Researcher: The target is a predicted transcriptional regulator from bacteria.

Target sequence: MNDVTFNHYDSANYLKTEEDIAGYLEAVMEEAEDDPVCIARALGVVARARNMSQLARDVGMSRQGLDKALSGDSNPTLGTVLKVAHALGLRMVFVPQDAHAAK

Starting antibody Fv, numbered sequentially along each chain: VH: EVQLVESGGGLVQPGGSLRLSCAASGFTFRIFFMNWVRQAPGKGLEWVGEIAPKSGTYTTHYAESVKGRFTISRDDSKNSLYLQMNSLKTEDTAVYYCARVPPTDIYFSSNKYNKNPWGQGTTVTVSS VL: DIVMTQTPLSLSVTPGQPASISCKSSQSLLDRSGKSQLNWVLQKPGQSPQRLIYEASNRASGVPDRFSGSGSGTDFTLKISRVEAEDVGVYYCMQLYSLLTFGQGTKLEIK

The predicted pose of the binder on its target:
């Protein structure tokens, strides 16, 4: 939530707006090679930038349980990922890979 | 292949100006914090300044020794980092390197991010 | 802000013998994931800096296993188990917890 608990290079320090969050998630997906662990970790970064305690309440989990689920050290269910994304105001979509064409 | 290539160095008189460039390739430039680091002849490495990625609103920070005289900018569409140096002094004589730093949460152990984060340098000489 | 202090500043080593370089930071470099944001960098004569060690103990790509890093928090050590002629240069510790700062450098020479 603030940088007292994070080092200078932690992305959570910098996600202030919806545009910031969207840009961050886009970059993660571009670099992550479709690793579900990276998706969970990225949602964890966004959760920390917002409010981890409030998100945990919104999805019906303890703060510790949510933090563990989004740590990248476990493989959360698709249900958990969708619930977290929705609570963060995010909508998951599928994009054809040709829309992913080389940049 | 990850590359950082600095250019724009040269000989300039005190009080003059120079603009350095760093061309990046082989990685997603727009997510990296970009830094300028310099090394005066026979001396150690000295941090000059940093520019955050777009997610950090391109916030800049500078070493006290250059604040007010140097300006860092970036153009993510061209994968390029810049250093505008004004009011140059003889103590600014150095090799200038660009260096990349990923956000810690995106720092992967993959081959891509395990590559050397430094460019080859460009030399600035400030002399009368 | 974060001061990095290296010792020794100069080191002369007989080939085949070990070398050890110490680096201390003025504050902890541990991030929330338990990793120390400390790199070791070698600058060989006439070359640009190259990273040897990241996160205090992980060897960068292409770095021989005779290089090892250890330590956590504020105290760090780089060890070379058997120094070779190609290891000459200046070694820097560098923190990436906050805005980058460097140790003074340790010049390694062959005796």

Modeller: All structures and outcomes here are computed predictions, and no binding has been measured.

Researcher: What happens with VH R30->F and VH E50->Q?

Modeller: Computed binding goes down, so the starting design remains the incumbent. VH R30 lies against target A27 and forms a salt bridge with target E30, while VH E50 hydrogen-bonds to target H8 and Y9. The variant cannot be placed reliably on the target, so its contacts are unknown, and neither replacement can be blamed alone.

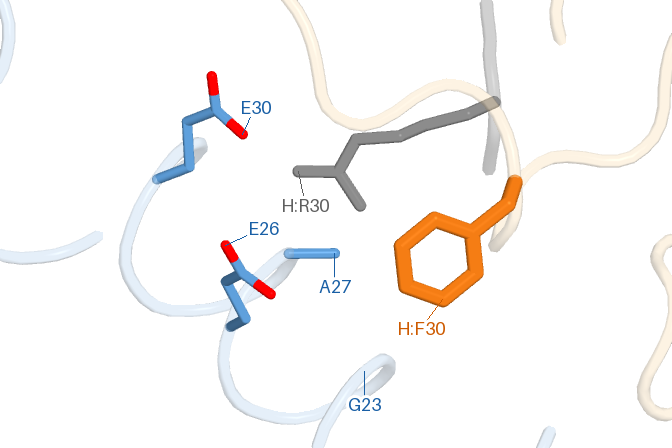
VH R30->F is shown with target G23, E26, A27 and E30, with the old side chain gray, the new one orange and target residues blue. Each close-up shows one of several predicted models, with close polar atoms joined by dashes; only those that persist from model to model count as bonds in the text.

Researcher: How about VH R30->S with VL R32->S?

Modeller: The pair is predicted to be tolerated, without displacing the incumbent. Neither serine holds a lasting contact. The salt bridge to target E30 goes, as do the contacts of VL R32 with target F6 and R48. Removing a positive charge beside target R48 may offset those losses.

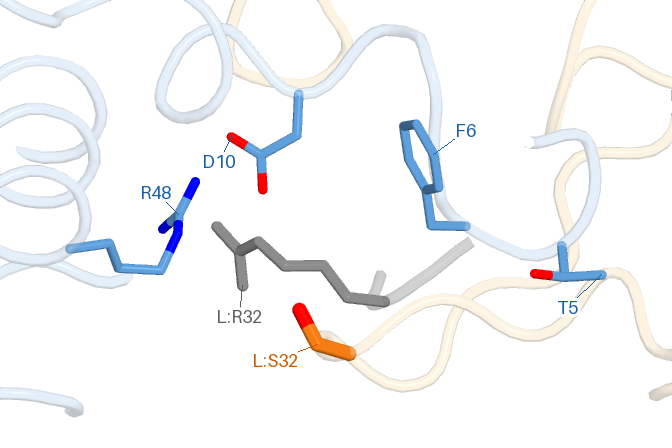
VL R32->S appears with target T5, F6, D10 and R48.

Researcher: What does VH K54->S do alone?

Modeller: Predicted affinity is about the same, and the lysine stays. This CDR-H2 residue only grazes target E19, so there is probably little to lose when serine no longer reaches the target.

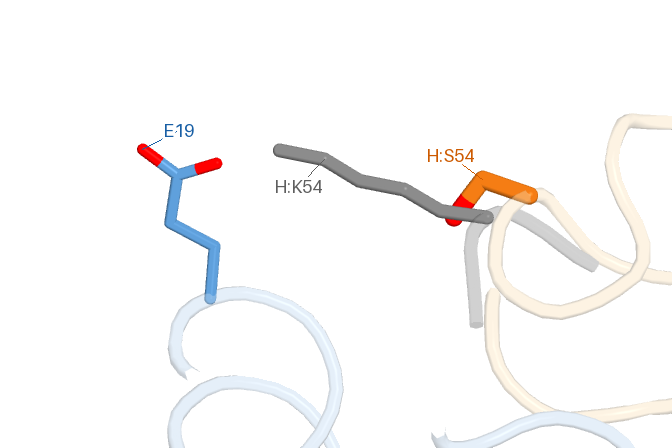
VH K54->S is drawn with target E19.

Researcher: This round combines VH N35->P and VL R32->H. How does it compare?

Modeller: Computed binding holds level, and neither is kept. Proline loses a marginal contact with target Y9. Histidine still leans on target R48, without arginine's like charge, but leaves target F6. Elsewhere VL K35 comes close to target R41, so one repulsion may be traded for another.

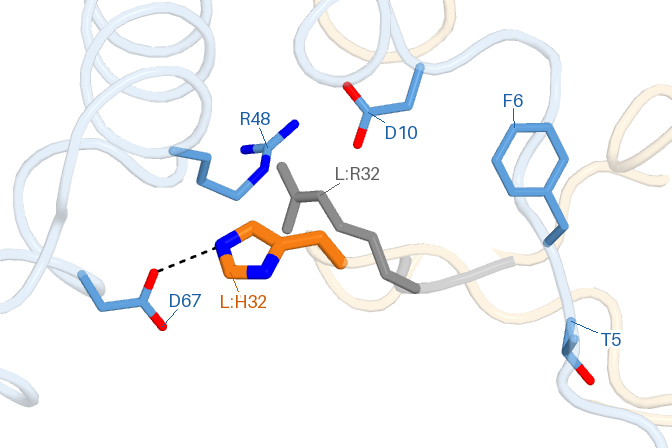
VL R32->H is shown with target F6, R48 and D67.

Researcher: And VH D105->N with VH F108->R, both in CDR-H3?

Modeller: They are predicted to be tolerated, and the incumbent stands. VH D105 hydrogen-bonds to target S11 and Y24 but sits near the negative target D10. Asparagine gives up both the bonds and the repulsion, which may cancel, and rests on target R41. At VH 108, a faint contact with target R41 gives way to packing against target V37.

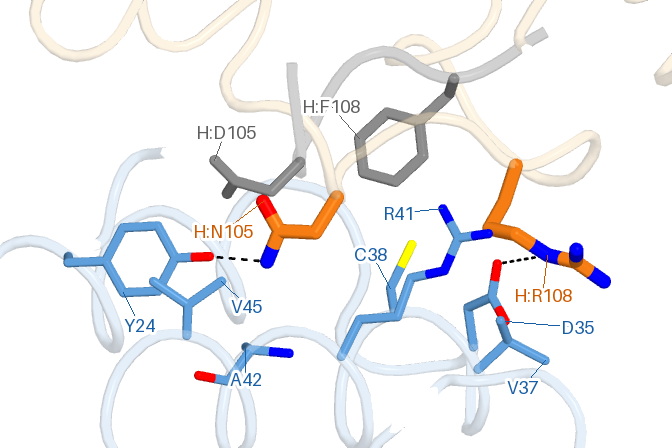
VH D105->N and VH F108->R appear with target Y24, V37, R41 and V45.

Researcher: What comes of VL D31->N?

Modeller: There is no real change in predicted affinity, so it is set aside. Aspartate and asparagine both just brush target N7, which suggests that the charge matters little here.

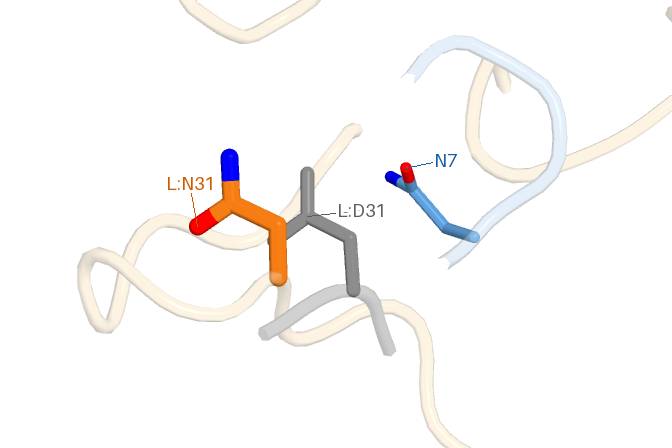
VL D31->N is drawn with target N7.

Researcher: Suppose VL R32->H is paired with VL L99->H?

Modeller: Computed binding is essentially unchanged, as is the incumbent. VL H32 loses target F6 but hydrogen-bonds to target R48, where arginine places a like charge. VL H99 lies against target H8 as leucine does, and adds a backbone hydrogen bond to target Y9. The new bonds look favorable, so the contacts do not readily explain the flat result.

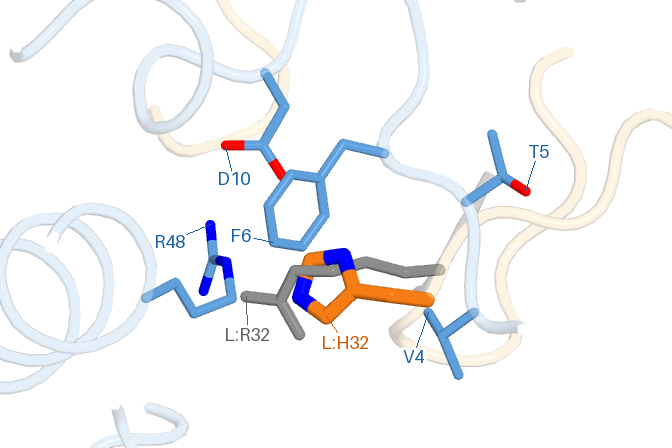
VL R32->H is shown with target V4, T5, F6, D10 and R48.

Researcher: How do VH F33->N and VH F108->I fare?

Modeller: This pair is predicted to be tolerated, but is not carried forward. The ring of VH F33 spans target Y9 and Y14, whereas asparagine reaches only the former. Isoleucine settles against target R41, and VH R30 gains a salt bridge with target E26, perhaps compensating for the lost aromatic contact.

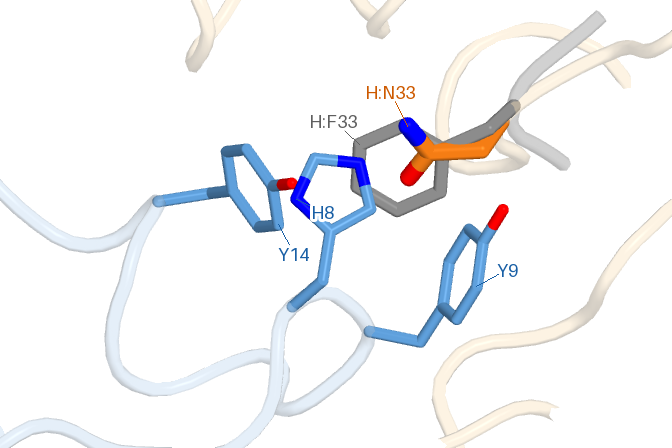
VH F33->N appears with target H8, Y9 and Y14.

Researcher: What about VH F32->Y with VH T104->A?

Modeller: Computed binding goes up, and this variant becomes the incumbent. VH F32 has no stable contact, while tyrosine, with its added hydroxyl, hydrogen-bonds to target E31. VH A104 keeps threonine's main-chain hydrogen bond with target Y9 and now also nestles against that residue, possibly because a smaller side chain fits more closely. Either replacement, or both, could account for the gain.

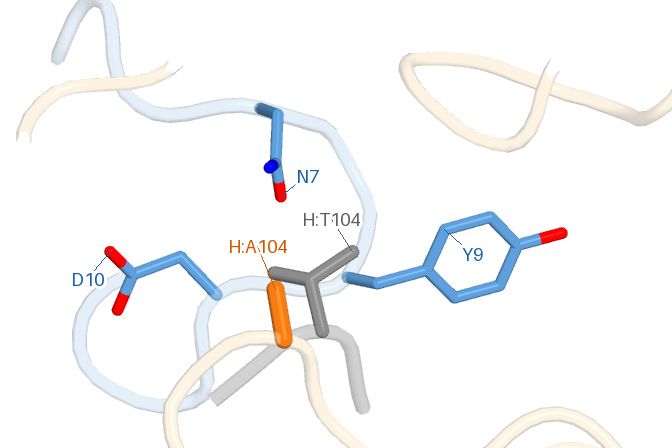
VH T104->A is drawn with target N7, Y9 and D10.

Researcher: Where do VH R30->W and VL S98->L lead?

Modeller: Predicted affinity is lower than the incumbent's, so both are dropped. Tryptophan covers target G23 and A27 but cannot replace the salt bridge to target E30, and VH K112 loses its own to target E31. VL L98 only skims target H8, and packing around target Y9 thins. Since serine at VH 30 is tolerated in an earlier round, added bulk at either site seems a likelier cause than the missing arginine alone.

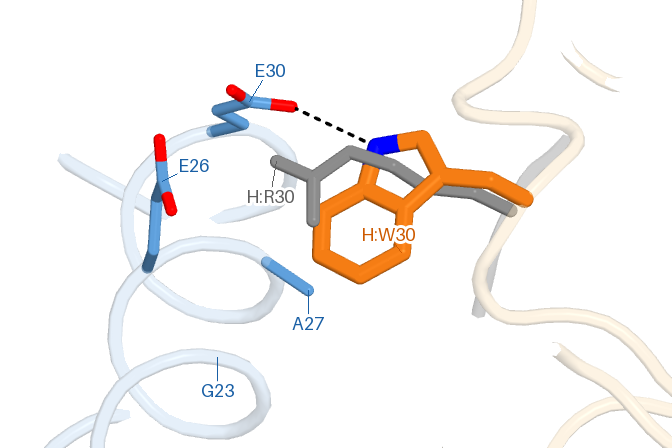
VH R30->W is shown with target G23, E26, A27 and E30.

Researcher: And if VH Y32->R comes with VH F33->L?

Modeller: Computed binding stays about level, leaving the incumbent in place. Arginine exchanges tyrosine's hydrogen bond to target E31 for a salt bridge, another good match for a carboxylate. Leucine keeps target Y9 but loses target Y14, which VH S55 picks up. Meanwhile VH R30 switches from target E30 to target E26. These exchanges plausibly balance.

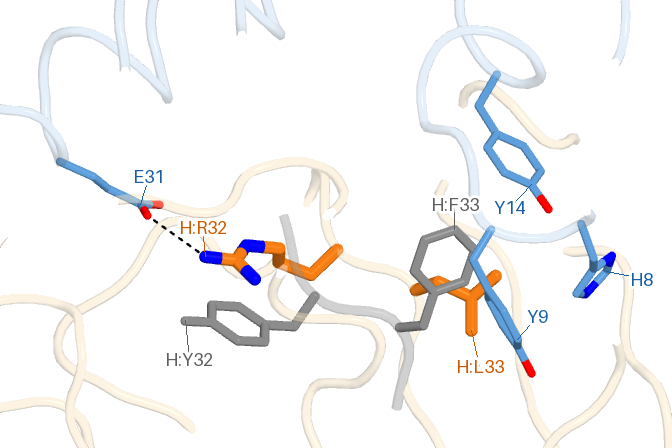
VH F33->L and VH Y32->R appear with target H8, Y9, Y14 and E31.

Researcher: What is the effect of VH Y107->F?

Modeller: It is predicted to be tolerated, though tyrosine is retained. Phenylalanine still rests on target R41 but leaves target V37, so neither that contact nor the hydroxyl appears essential.

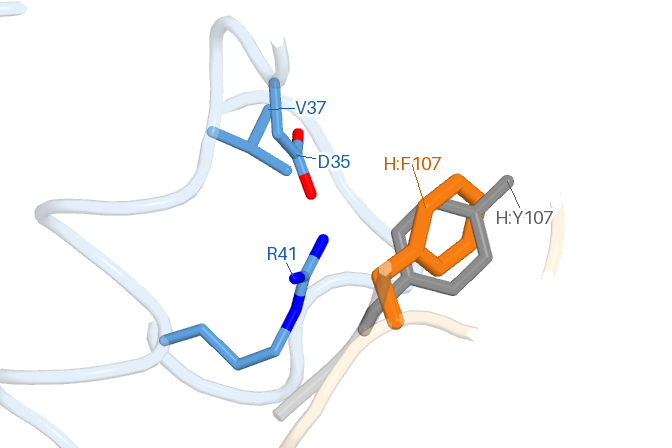
VH Y107->F is drawn with target D35, V37 and R41.

Researcher: How does the round with VH T28->Y and VH A104->M turn out?

Modeller: Computed binding goes down sharply, and the incumbent stays. Tyrosine still touches target E31 but lacks threonine's hydrogen bonds to it and its contact with target E30. Methionine keeps the main-chain bond to target Y9 and spreads onto target N7 and D10, while VL D31 loses its hydrogen bond to target N7 and VH K112 its salt bridge to target E31. The larger side chains may push their neighbors out of position, though their effects cannot be separated.

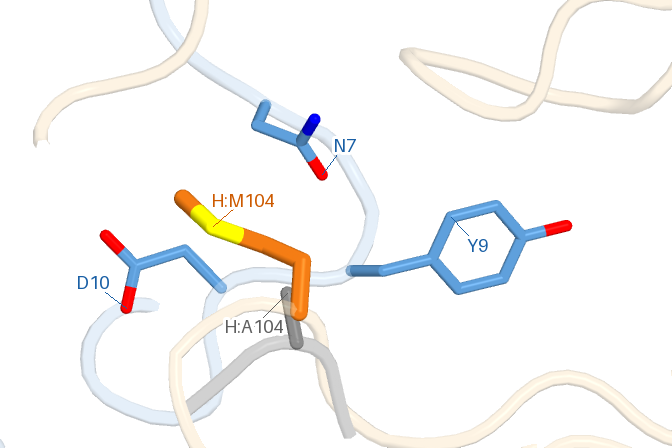
VH A104->M is shown with target N7, Y9 and D10.

Researcher: What follows from VH Y107->G and VL L99->D?

Modeller: Together they are predicted to be damaging, and neither is adopted. Glycine has no side chain to lay against target V37 and R41. Aspartate gains a backbone hydrogen bond to target Y9 but gives up leucine's contact with target H8, and VH E50 and VL L100 stop packing against target Y9. Lost packing at either site could explain the decline.

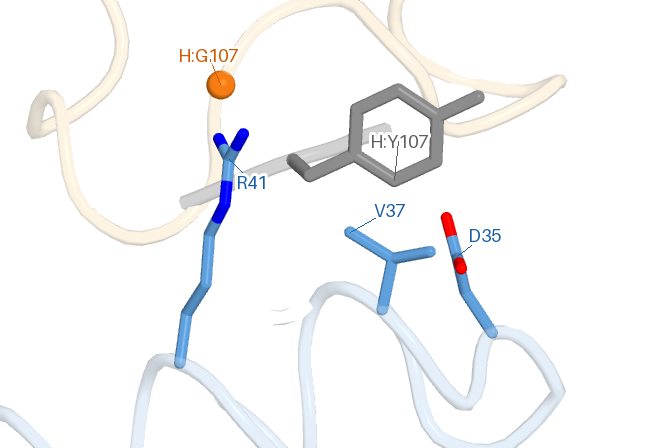
VH Y107->G appears with target D35, V37 and R41.

Researcher: How about VH A52->P with VL S33->F?

Modeller: Predicted affinity is much higher, and both join the incumbent. Alanine makes no lasting contact, whereas proline's ring meets target Y14, as VH S55 now does too. VL S33 hardly reaches target R41, but phenylalanine lies against it, and aromatic rings generally pair well with arginine's flat, positive end. The new packing apparently outweighs the contacts that VL D31 and VL R32 lose with target N7 and F6, although the share of each replacement is unknown.

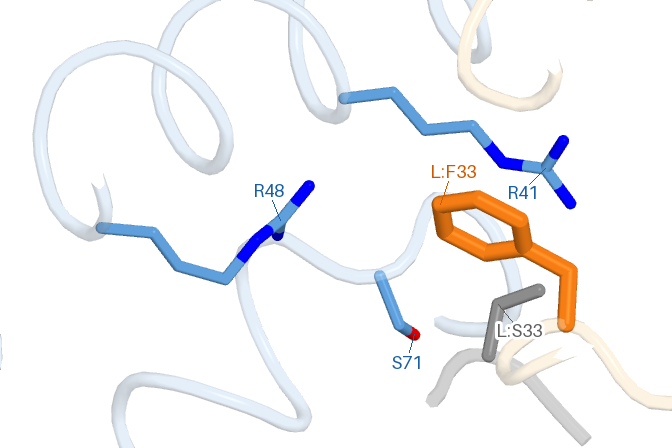
VL S33->F is drawn with target R41, R48 and S71.

Researcher: What does VH Y107->R do?

Modeller: It is predicted to be advantageous and enters the incumbent. The tyrosine, by now against target D35 and V37, gives way to an arginine lying on target Y9. Neighboring VH F108 takes up target D35, V37 and C38. The benefit probably comes from this rearrangement, which pairs a cation with an aromatic residue and gives phenylalanine a partly hydrophobic patch.

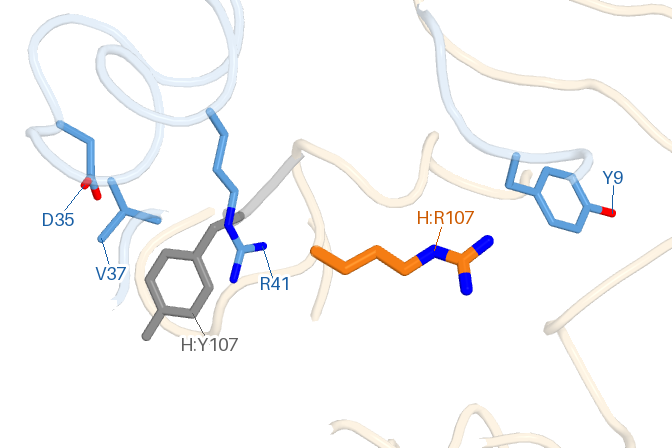
VH Y107->R is shown with target Y9, D35, V37 and R41.

Researcher: And VH Y32->G with VH R107->K?

Modeller: Predicted affinity is far lower, so the incumbent is retained. Glycine loses tyrosine's hydrogen bond and packing with target E31. Lysine keeps the positive charge but sits on target V37 instead of target Y9, and VH F108 loses target A32. Either replacement could drive the fall.

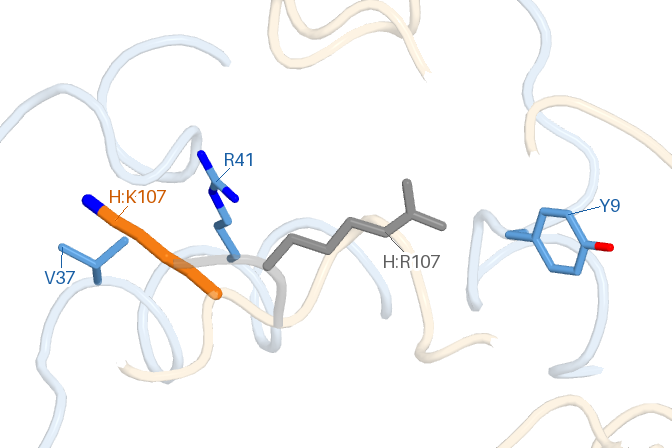
VH R107->K appears with target Y9, V37 and R41.

Researcher: Which design comes out best overall?

Modeller: It is the incumbent carrying VH F32->Y, VH A52->P, VH T104->A, VH Y107->R and VL S33->F. Its computed binding is far above that of the start, and its interface is predicted with confidence.

Its sequence: VH: EVQLVESGGGLVQPGGSLRLSCAASGFTFRIYFMNWVRQAPGKGLEWVGEIPPKSGTYTTHYAESVKGRFTISRDDSKNSLYLQMNSLKTEDTAVYYCARVPPADIRFSSNKYNKNPWGQGTTVTVSS VL: DIVMTQTPLSLSVTPGQPASISCKSSQSLLDRFGKSQLNWVLQKPGQSPQRLIYEASNRASGVPDRFSGSGSGTDFTLKISRVEAEDVGVYYCMQLYSLLTFGQGTKLEIK

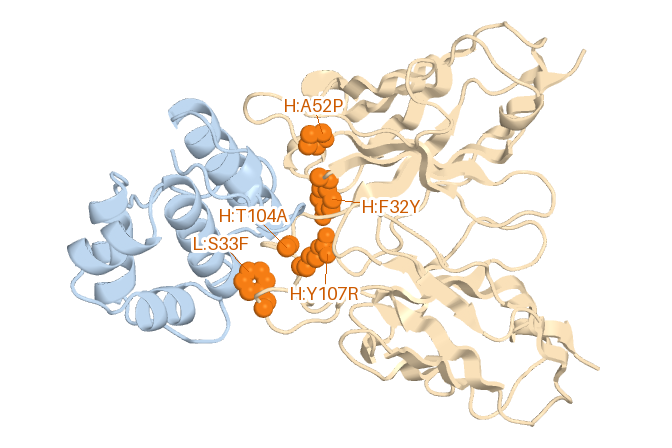
The whole final complex shows the target in pale blue and the binder in pale orange, with side chains that differ from the start as orange spheres.

Researcher: What does this target want from a binder?

Modeller: The predictions favor enclosing target Y9 and its neighbors. VH F33, VH V101, VH A104 and VH R107 surround that tyrosine, VH E50 hydrogen-bonds to it and to target H8, and VL L99 covers the histidine. Nearby, target Y14 takes the rings of VH F33 and VH P52.

At target E31, they favor hydrogen-bond donors: threonine at VH 28, and tyrosine or possibly arginine at VH 32. They also favor aromatic rings at VL 33, against target R41, and at VH 108, against target V37 and C38. Of the retained replacements, only arginine at VH 107 shows its benefit in isolation. VH 54, VL 31 and VL 32 look more permissive.

The predictions argue against bulky residues at VH 28, VH 30, VH 104 and VL 98, glycine at VH 32 or VH 107, lysine at VH 107, glutamine at VH 50 and aspartate at VL 99. Each of those warnings comes from paired replacements, so the firmer lesson is to preserve the modelled packing around target Y9 and the hydrogen bonds to target E31.